Student: The target is a 2,3-diphosphoglycerate-dependent phosphoglycerate mutase from Eubacteriaceae.

Target sequence: MKFTLVRHVETTGNYENRFAGVTETLYTQKGKEQFIKLTNALKEYKVDNIYSSPISRALNIANKIGEYTNTEVKVIDVLSEMNFGIFENLTFEEVVRDHNEHWLGWESDYLNYQIPEGDSLKLFHQRISDFLDTIKNEDGTCMIVCHGGTIQSIVTHLLNLQVLDRWHFHIPLGGIVEISYKENFGMLNKLHSLV

Starting nanobody, numbered sequentially: QVQLQESGGGLVQPGGSLRLSCAASGTLDIFGAYGWYRQAPGKERELVASIIGPGLTKYAESVEGRFTISRDNVKNTLYLQMNSLKPEDTAMYYCRDFIRDSWGQGTQVTVSS

Modelled complex:
């Protein structure tokens, strides 16, 4: 399988430095400009399948590319960003003020600590890996429109890396990652910003 | 544009400790990448410590076990705790945001008897 991974553009959550996993956010003015640049850059990216996170900031991009390429968009719930639970839509200052105990717990063990009402990094990575295992050995090309954390999980899984190796991969807003995967071997071919 | 400003340098005896601070003018990203560099007189600037994402840290061999990089995302401040200081640690110390490619102006550390 050849993968084209797309991170959504700037939202109010990104601009305000809020935890935005499952929280619905709006594009900033800069994000609206980035949306036009990104979807125009991808309008001739013909793929066999388009998969999308259900979250609007990603799905809006996937739907626009699907319109341009006349390709069905398949919404996949597990491609959502990490669910930050009780941290959702809070700034870091608000998290420390209102939930410091849980922040310290998460900071001490990012992999295993499950944020109340949310994910652990391990659970988050597993649901993405399970989905990838259903498609990675198929022939052809796909696009996955999703989130920074989701793309980091996809990259680490397809390259047979450890979950915590994800921090080596900086996925910019409006960024693209291209991976070729065959016979239990992934190759990172591209990582750059399109916006 | 995030601006960075170092503080906490000074004169210290061998075996002493210092804690350097790097205050950011904006928000530090908990998934960002930051580091401390140093430059001794007549030498090139070298990476001393880095922190990437929530907690991936790396240290130069010459400081491992003696220095600790950390950050406080409430105060938007990066720290370098320097213990068991040696004369060869004498340098100008700089903080860096790797993603934005921005640097502080530096703080002098001098280790002498």
């Amino acid at each position: 399988m050849k993968f084209t991974l797309v991170r959504h553009v700037e939202t109010t959550g990104n601009y305000e430095n809020r935890f935005a996993g499952v929280t619905e956010t709006l594009y900033t003015q800069k994000g609206k400009e980035q949306f036009i640049k990104l979807t125009n850059a991808l309008k001739e990216y013909k793929v066999d399948n388009i998969y999308s996170s259900p979250i609007s900031r990603a799905l809006n991009i996937a739907n626009k590319i699907g319109e341009y390429t006349n390709t069905e968009v398949k919404v996949i719930d597990v491609l959502s960003e990490m669910n930050f639970g009780i941290f959702e839509n809070l700034t870091f200052e608000e998290v420390v003020r209102d939930h410091n105990e849980h922040w310290l717990g998460w900071e001490s063990d990012y992999l295993n600590y499950q944020i109340p009402e949310g994910d652990s990094l391990k659970l988050f990575h597993q649901r993405i890996s399970d989905f990838l295992d259903t498609i990675k050995n198929e022939d052809g090309t796909c696009m996955i429109v999703c989130h920074g954390g989701t793309i980091q999980s996809i990259v680490t899984h397809l390259l047979n890396l450890q979950v915590l190796d994800r921090w080596h991969f900086h996925i910019p807003l409006g960024g693209i990652v291209e991976i070729s995967y065959k016979e239990n071997f992934g190759m990172l071919n591209k990582l750059h910003s399109l916006v | 544009q995030v601006q960075l400003q170092e503080s906490g340098g000074g004169l210290v005896q061998p075996g002493g400790s210092l804690r350097l601070s790097c205050a950011a003018s904006g928000t530090l990203d908990i998934f960002g990448a930051y580091g401390w560099y140093r430059q001794a007189p007549g030498k090139e600037r070298e990476l001393v410590a880095s922190i990437i994402g929530p907690g991936l840290t790396k240290y130069a061999e010459s400081v491992e076990g003696r220095f600790t990089i950390s950050r406080d995302n409430v105060k938007n401040t990066l720290y370098l705790q320097m213990n068991s200081l040696k004369p060869e640690d004498t340098a100008m110390y700089y903080c860096r945001d790797f993603i934005r490619d921005s640097w502080g102006q530096g703080t002098q550390v001098t280790v002498s008897s």

Every structure and binding outcome here is a prediction, with no measurement behind it.

What does Thr27→Asn do in the nanobody's CDR1?

Tutor: The starting design has no reliable placement on the target, so Thr27 has no known partner. By the model, the mutant is about as likely to bind. Asn27 only grazes the target's Asn17, apparently too little to matter, and the start remains the incumbent.

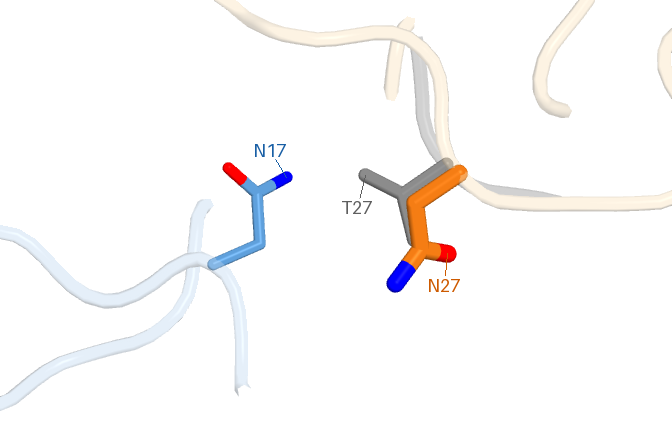
Thr27→Asn beside the target's Asn17, with the old side chain gray, the new one orange and target residues blue. Dashes in these pictures mark polar contacts in a single prediction; the text goes by what most predictions agree on, which may be fewer bonds.

Student: What about Ala33→Ile/Ile99→Val, in CDR1 and CDR3?

Tutor: Neither original residue has contacts we can trust. The model finds this mutant less likely to bind. It too lacks a settled pose, and the effects of enlarging one side chain and trimming the other cannot be separated.

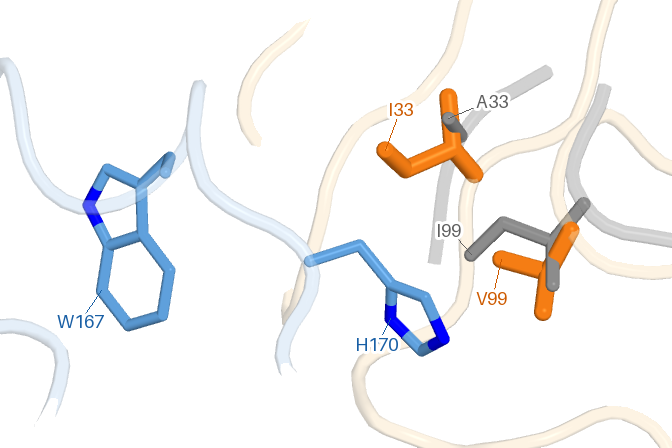
Ala33→Ile/Ile99→Val with the target's Trp167 and His170.

Student: And Phe31→Tyr, in CDR1?

Tutor: Phe31's partners are likewise uncertain. Binding becomes less likely, by the model. No dependable pose shows why, though an added hydroxyl can be costly if buried without a hydrogen-bond partner.

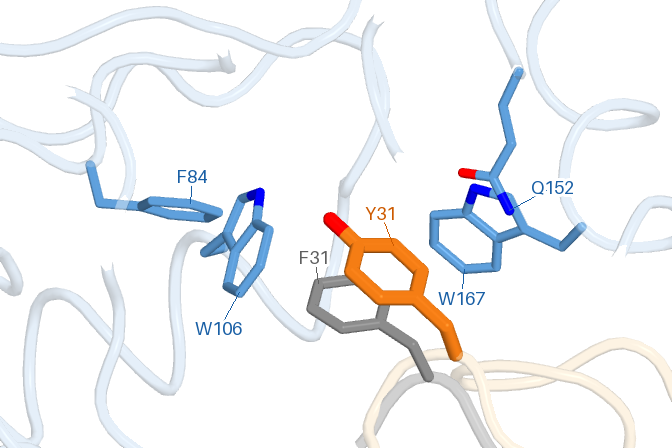
Phe31→Tyr with the target's Phe84, Trp106, Gln152 and Trp167.

Student: Suppose the same position gets Phe31→Leu.

Tutor: That replaces the unplaced ring with a smaller, branched hydrocarbon. This mutant is also less likely to bind, by the model, and finds no clear pose. Together with tyrosine, it suggests that the position favors a flat, wholly nonpolar ring.

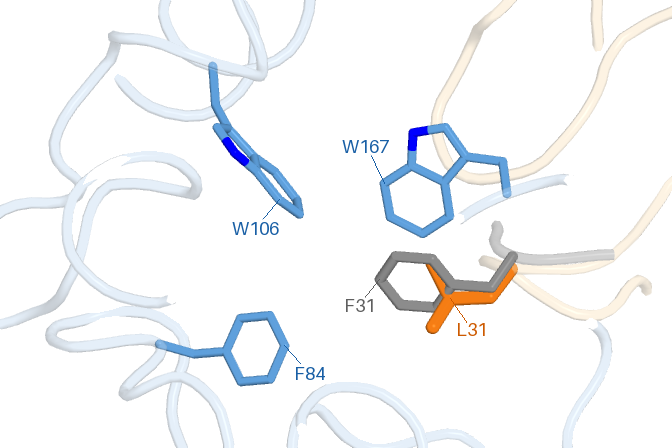
Phe31→Leu with the target's Phe84, Trp106 and Trp167.

Student: How does Pro54→Asn fare in CDR2?

Tutor: Pro54 has no established contacts in the incumbent. The predicted chance of binding falls. The mutant's placement stays uncertain, so it is only a guess that a polar amide suits this spot poorly.

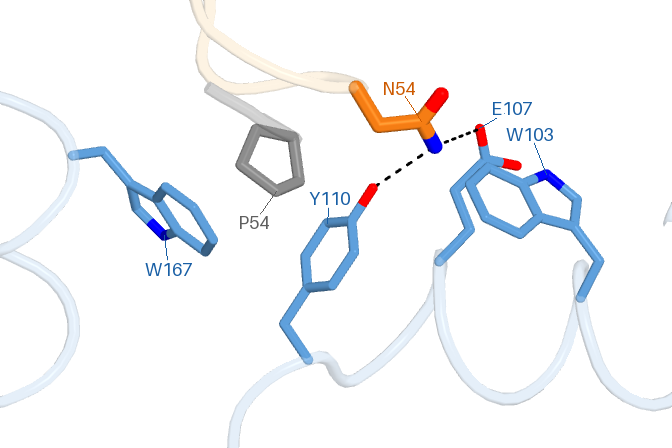
Pro54→Asn with the target's Trp103, Glu107, Tyr110 and Trp167.

Student: What happens with Thr27→Ile/Leu56→Val?

Tutor: These sit in CDR1 and CDR2, again without known partners. By the model, the mutant is more likely to bind, and it becomes the incumbent. A pose now emerges in which Ile27 rests against the target's Asn17 and Val56 brushes its Trp167. Both new side chains are nonpolar and branch near the backbone, which may help the loops settle, but neither can be credited alone.

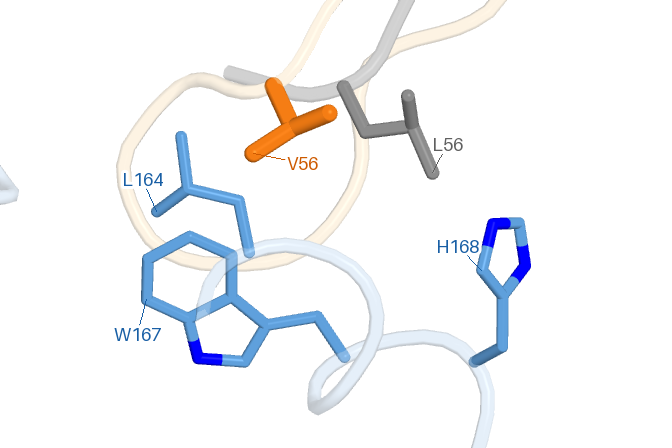
Leu56→Val with the target's Leu164, Trp167 and His168.

Student: From there, what about Ile30→Val/Phe31→Met in CDR1?

Tutor: Ile30 lies against the target's Phe19 and Phe92, and Phe31 against its Phe84 and Trp106. The model rates this mutant less likely to bind, and the pose becomes unreliable. A shorter side chain and a flexible thioether probably fill this aromatic patch less well. That fits the earlier Phe31 mutants, although Val30 may share the blame.

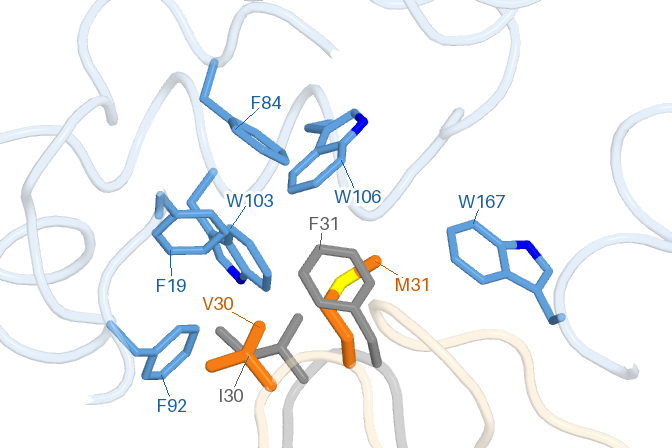
Ile30→Val/Phe31→Met with the target's Phe19, Phe84, Phe92, Trp103, Trp106 and Trp167.

Student: And Gly53→Phe/Arg100→Asp?

Tutor: Gly53 in CDR2 just reaches the target's Trp167, while Arg100 in CDR3 has no lasting contact. This pair leaves the nanobody less likely to bind, by the model, with no clear placement. A ring may not fit where glycine sat, though the charge reversal could also contribute.

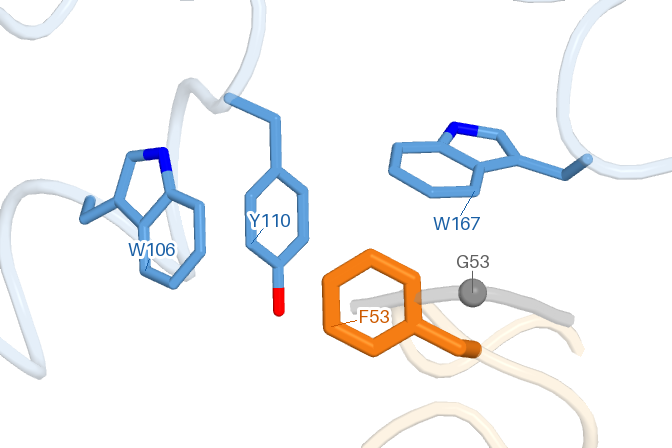
Gly53→Phe with the target's Trp106, Tyr110 and Trp167.

Student: What comes of Ile30→Phe/Pro54→Glu?

Tutor: Ile30 touches the target's Phe19 and Phe92. Pro54 nestles against its Tyr110 and Trp167, and also hydrogen-bonds to Tyr110 through the backbone. Binding is far less likely, by the model. No trustworthy pose survives. Glutamate may bring a charge into a nonpolar site, phenylalanine may crowd its neighbors, or both.

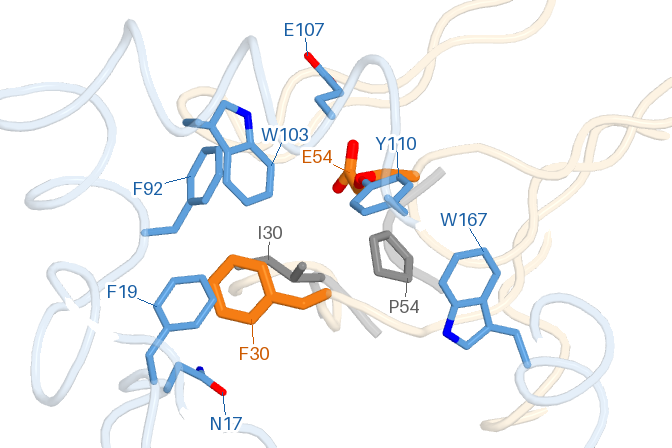
Ile30→Phe/Pro54→Glu with the target's Asn17, Phe19, Phe92, Trp103, Glu107, Tyr110 and Trp167.

Student: What does Ile52→Glu do in CDR2?

Tutor: Ile52 leans on the target's Trp167. The model makes this mutant more likely to bind, so it takes over as incumbent. Glu52 leans on the same tryptophan, and the contacts do not explain the gain. The position evidently does not require a large hydrophobic side chain.

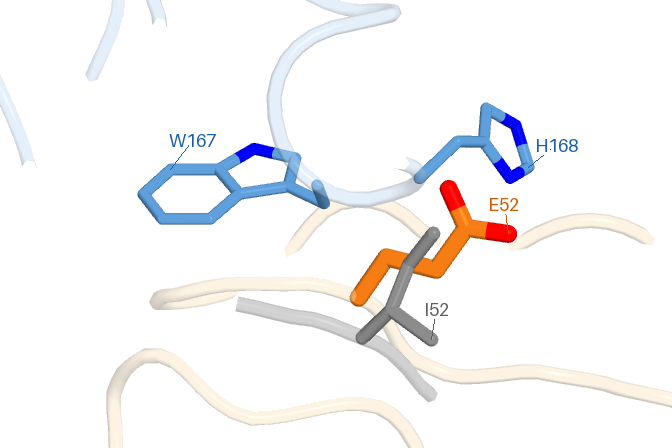
Ile52→Glu with the target's Trp167 and His168.

Student: How about Lys58→Thr/Ile99→His?

Tutor: Lys58 in CDR2 lightly touches the target's His168, and Ile99 in CDR3 sits against its His170. The predicted likelihood of binding drops sharply, and the pose is no longer dependable. Threonine may be too short to reach, and histidine may pack less well than isoleucine, but their shares are unknown.

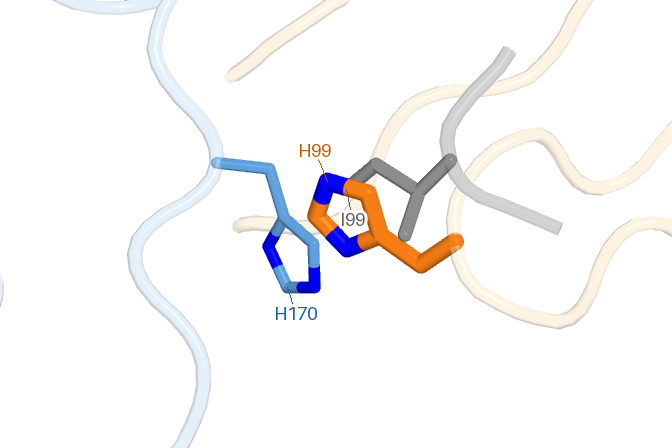
Ile99→His with the target's His170.

Student: And Ile30→Tyr/Gly53→Trp?

Tutor: In this incumbent, Ile30 meets the target's Phe19, Phe92 and Trp103, while Gly53 skims Trp167. The mutant is much less likely to bind, by the model, and cannot be placed with confidence. Crowding is a plausible cause, since every mutant with a ring at either position has lost ground, though always alongside another substitution.

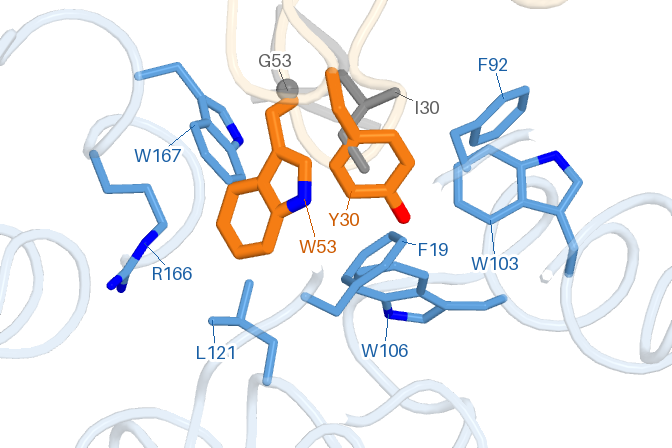
Ile30→Tyr/Gly53→Trp laid onto the earlier design's pose, with target residues including Phe19, Phe92, Trp103 and Trp167.

Student: What about Pro54→Trp by itself?

Tutor: Pro54 now touches the target's Trp106, Tyr110 and Trp167. By the model, the substitution makes binding far less likely. The mutant has no settled pose, which suggests that the space among those rings is too tight for an indole, however well it matches their chemistry.

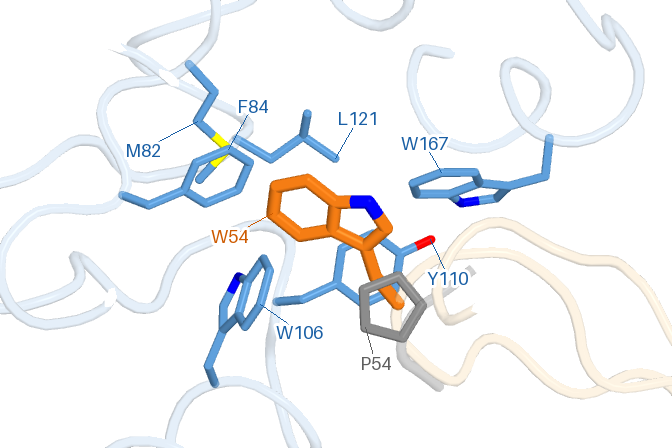
Pro54→Trp laid onto the earlier design's pose, with target residues including Trp106, Tyr110 and Trp167.

Student: What follows from Glu52→Ala/Gly55→Ser, both in CDR2?

Tutor: Glu52 rests on the target's Trp167, and Gly55 makes only glancing contact with Glu107 and Tyr110. This mutant is more likely to bind, by the model, and is the new incumbent. Ala52 keeps the Trp167 contact, and Val56 now packs against that ring too. Ser55 presses against Glu107 and hydrogen-bonds to its backbone. The added bond and a closer-fitting loop could both help, so neither substitution gets sole credit.

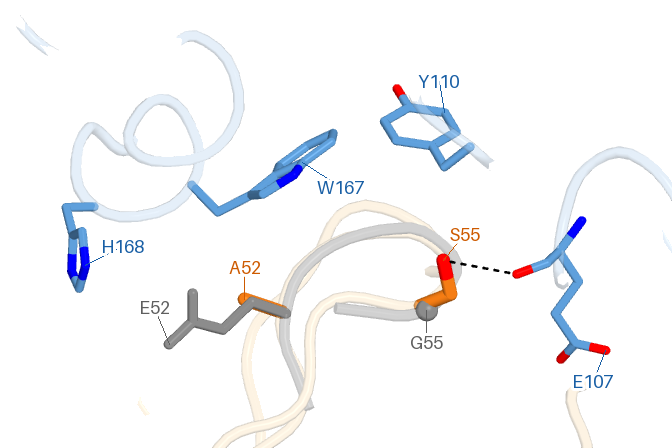
Glu52→Ala/Gly55→Ser with the target's Glu107, Tyr110, Trp167 and His168.

Student: And Pro54→Val?

Tutor: Pro54 still lies against the target's Trp106, Tyr110 and Trp167. The model judges this mutant more likely to bind, and it replaces the incumbent. Val54 keeps Trp106 and Tyr110, gives up Trp167, and reaches Trp103 and Glu107, while Val56 gains Tyr110. Valine is compact and nonpolar like proline, which plausibly lets it fit where polar asparagine, charged glutamate and bulky tryptophan seemed not to.

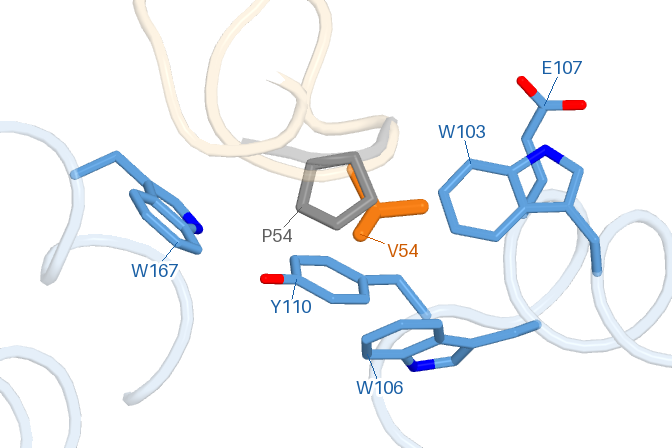
Pro54→Val with the target's Trp103, Trp106, Glu107, Tyr110 and Trp167.

Student: Which design is best overall?

Tutor: That one, carrying Thr27→Ile/Ile52→Ala/Pro54→Val/Gly55→Ser/Leu56→Val relative to the start. By the model it is far more likely to bind than the starting nanobody, although its predicted interface is only moderately certain.

Final sequence: QVQLQESGGGLVQPGGSLRLSCAASGILDIFGAYGWYRQAPGKERELVASIAGVSVTKYAESVEGRFTISRDNVKNTLYLQMNSLKPEDTAMYYCRDFIRDSWGQGTQVTVSS

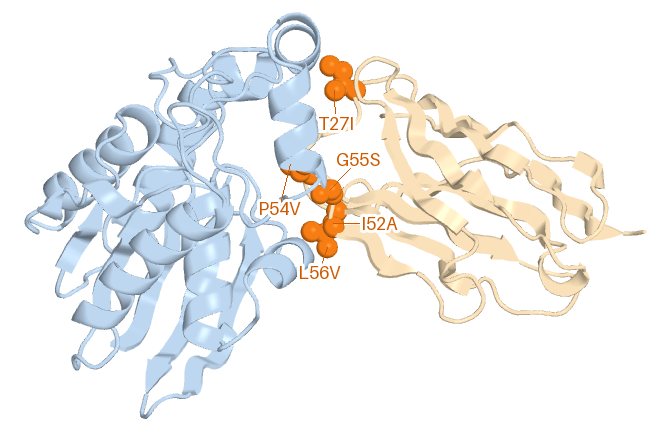
The whole final complex, with the target pale blue, the nanobody pale orange and side chains that differ from the start as orange spheres.

Student: So what does this target want from a binder?

Tutor: The predictions favor closely fitted nonpolar side chains against a largely aromatic surface. In CDR1, Ile30 covers the target's Phe19, Phe92 and Trp103, while Phe31 supplies a plain ring against Phe19, Phe84, Trp106 and Trp167. Ile27 adds a contact with Asn17.

In CDR2, they favor small residues. Val54 fits among the target's Trp103, Trp106, Glu107 and Tyr110, Val56 meets Tyr110, Leu164 and Trp167, and alanine suffices at 52 beside Trp167. Polar side chains serve where they have partners, with Ser55 bonding to the backbone of the target's Glu107 and Lys58 to its His168. The nanobody's Ile99 rests on the target's His170, and its framework residues Asn73 and Val74 touch Phe92, though none of these three was tested alone.

The predictions most clearly discourage replacing Phe31 or putting a bulky or polar residue at 54. On the weaker evidence of paired substitutions, they also argue against rings at 30 or 53, shortening Ile30, and giving up Lys58 or Ile99.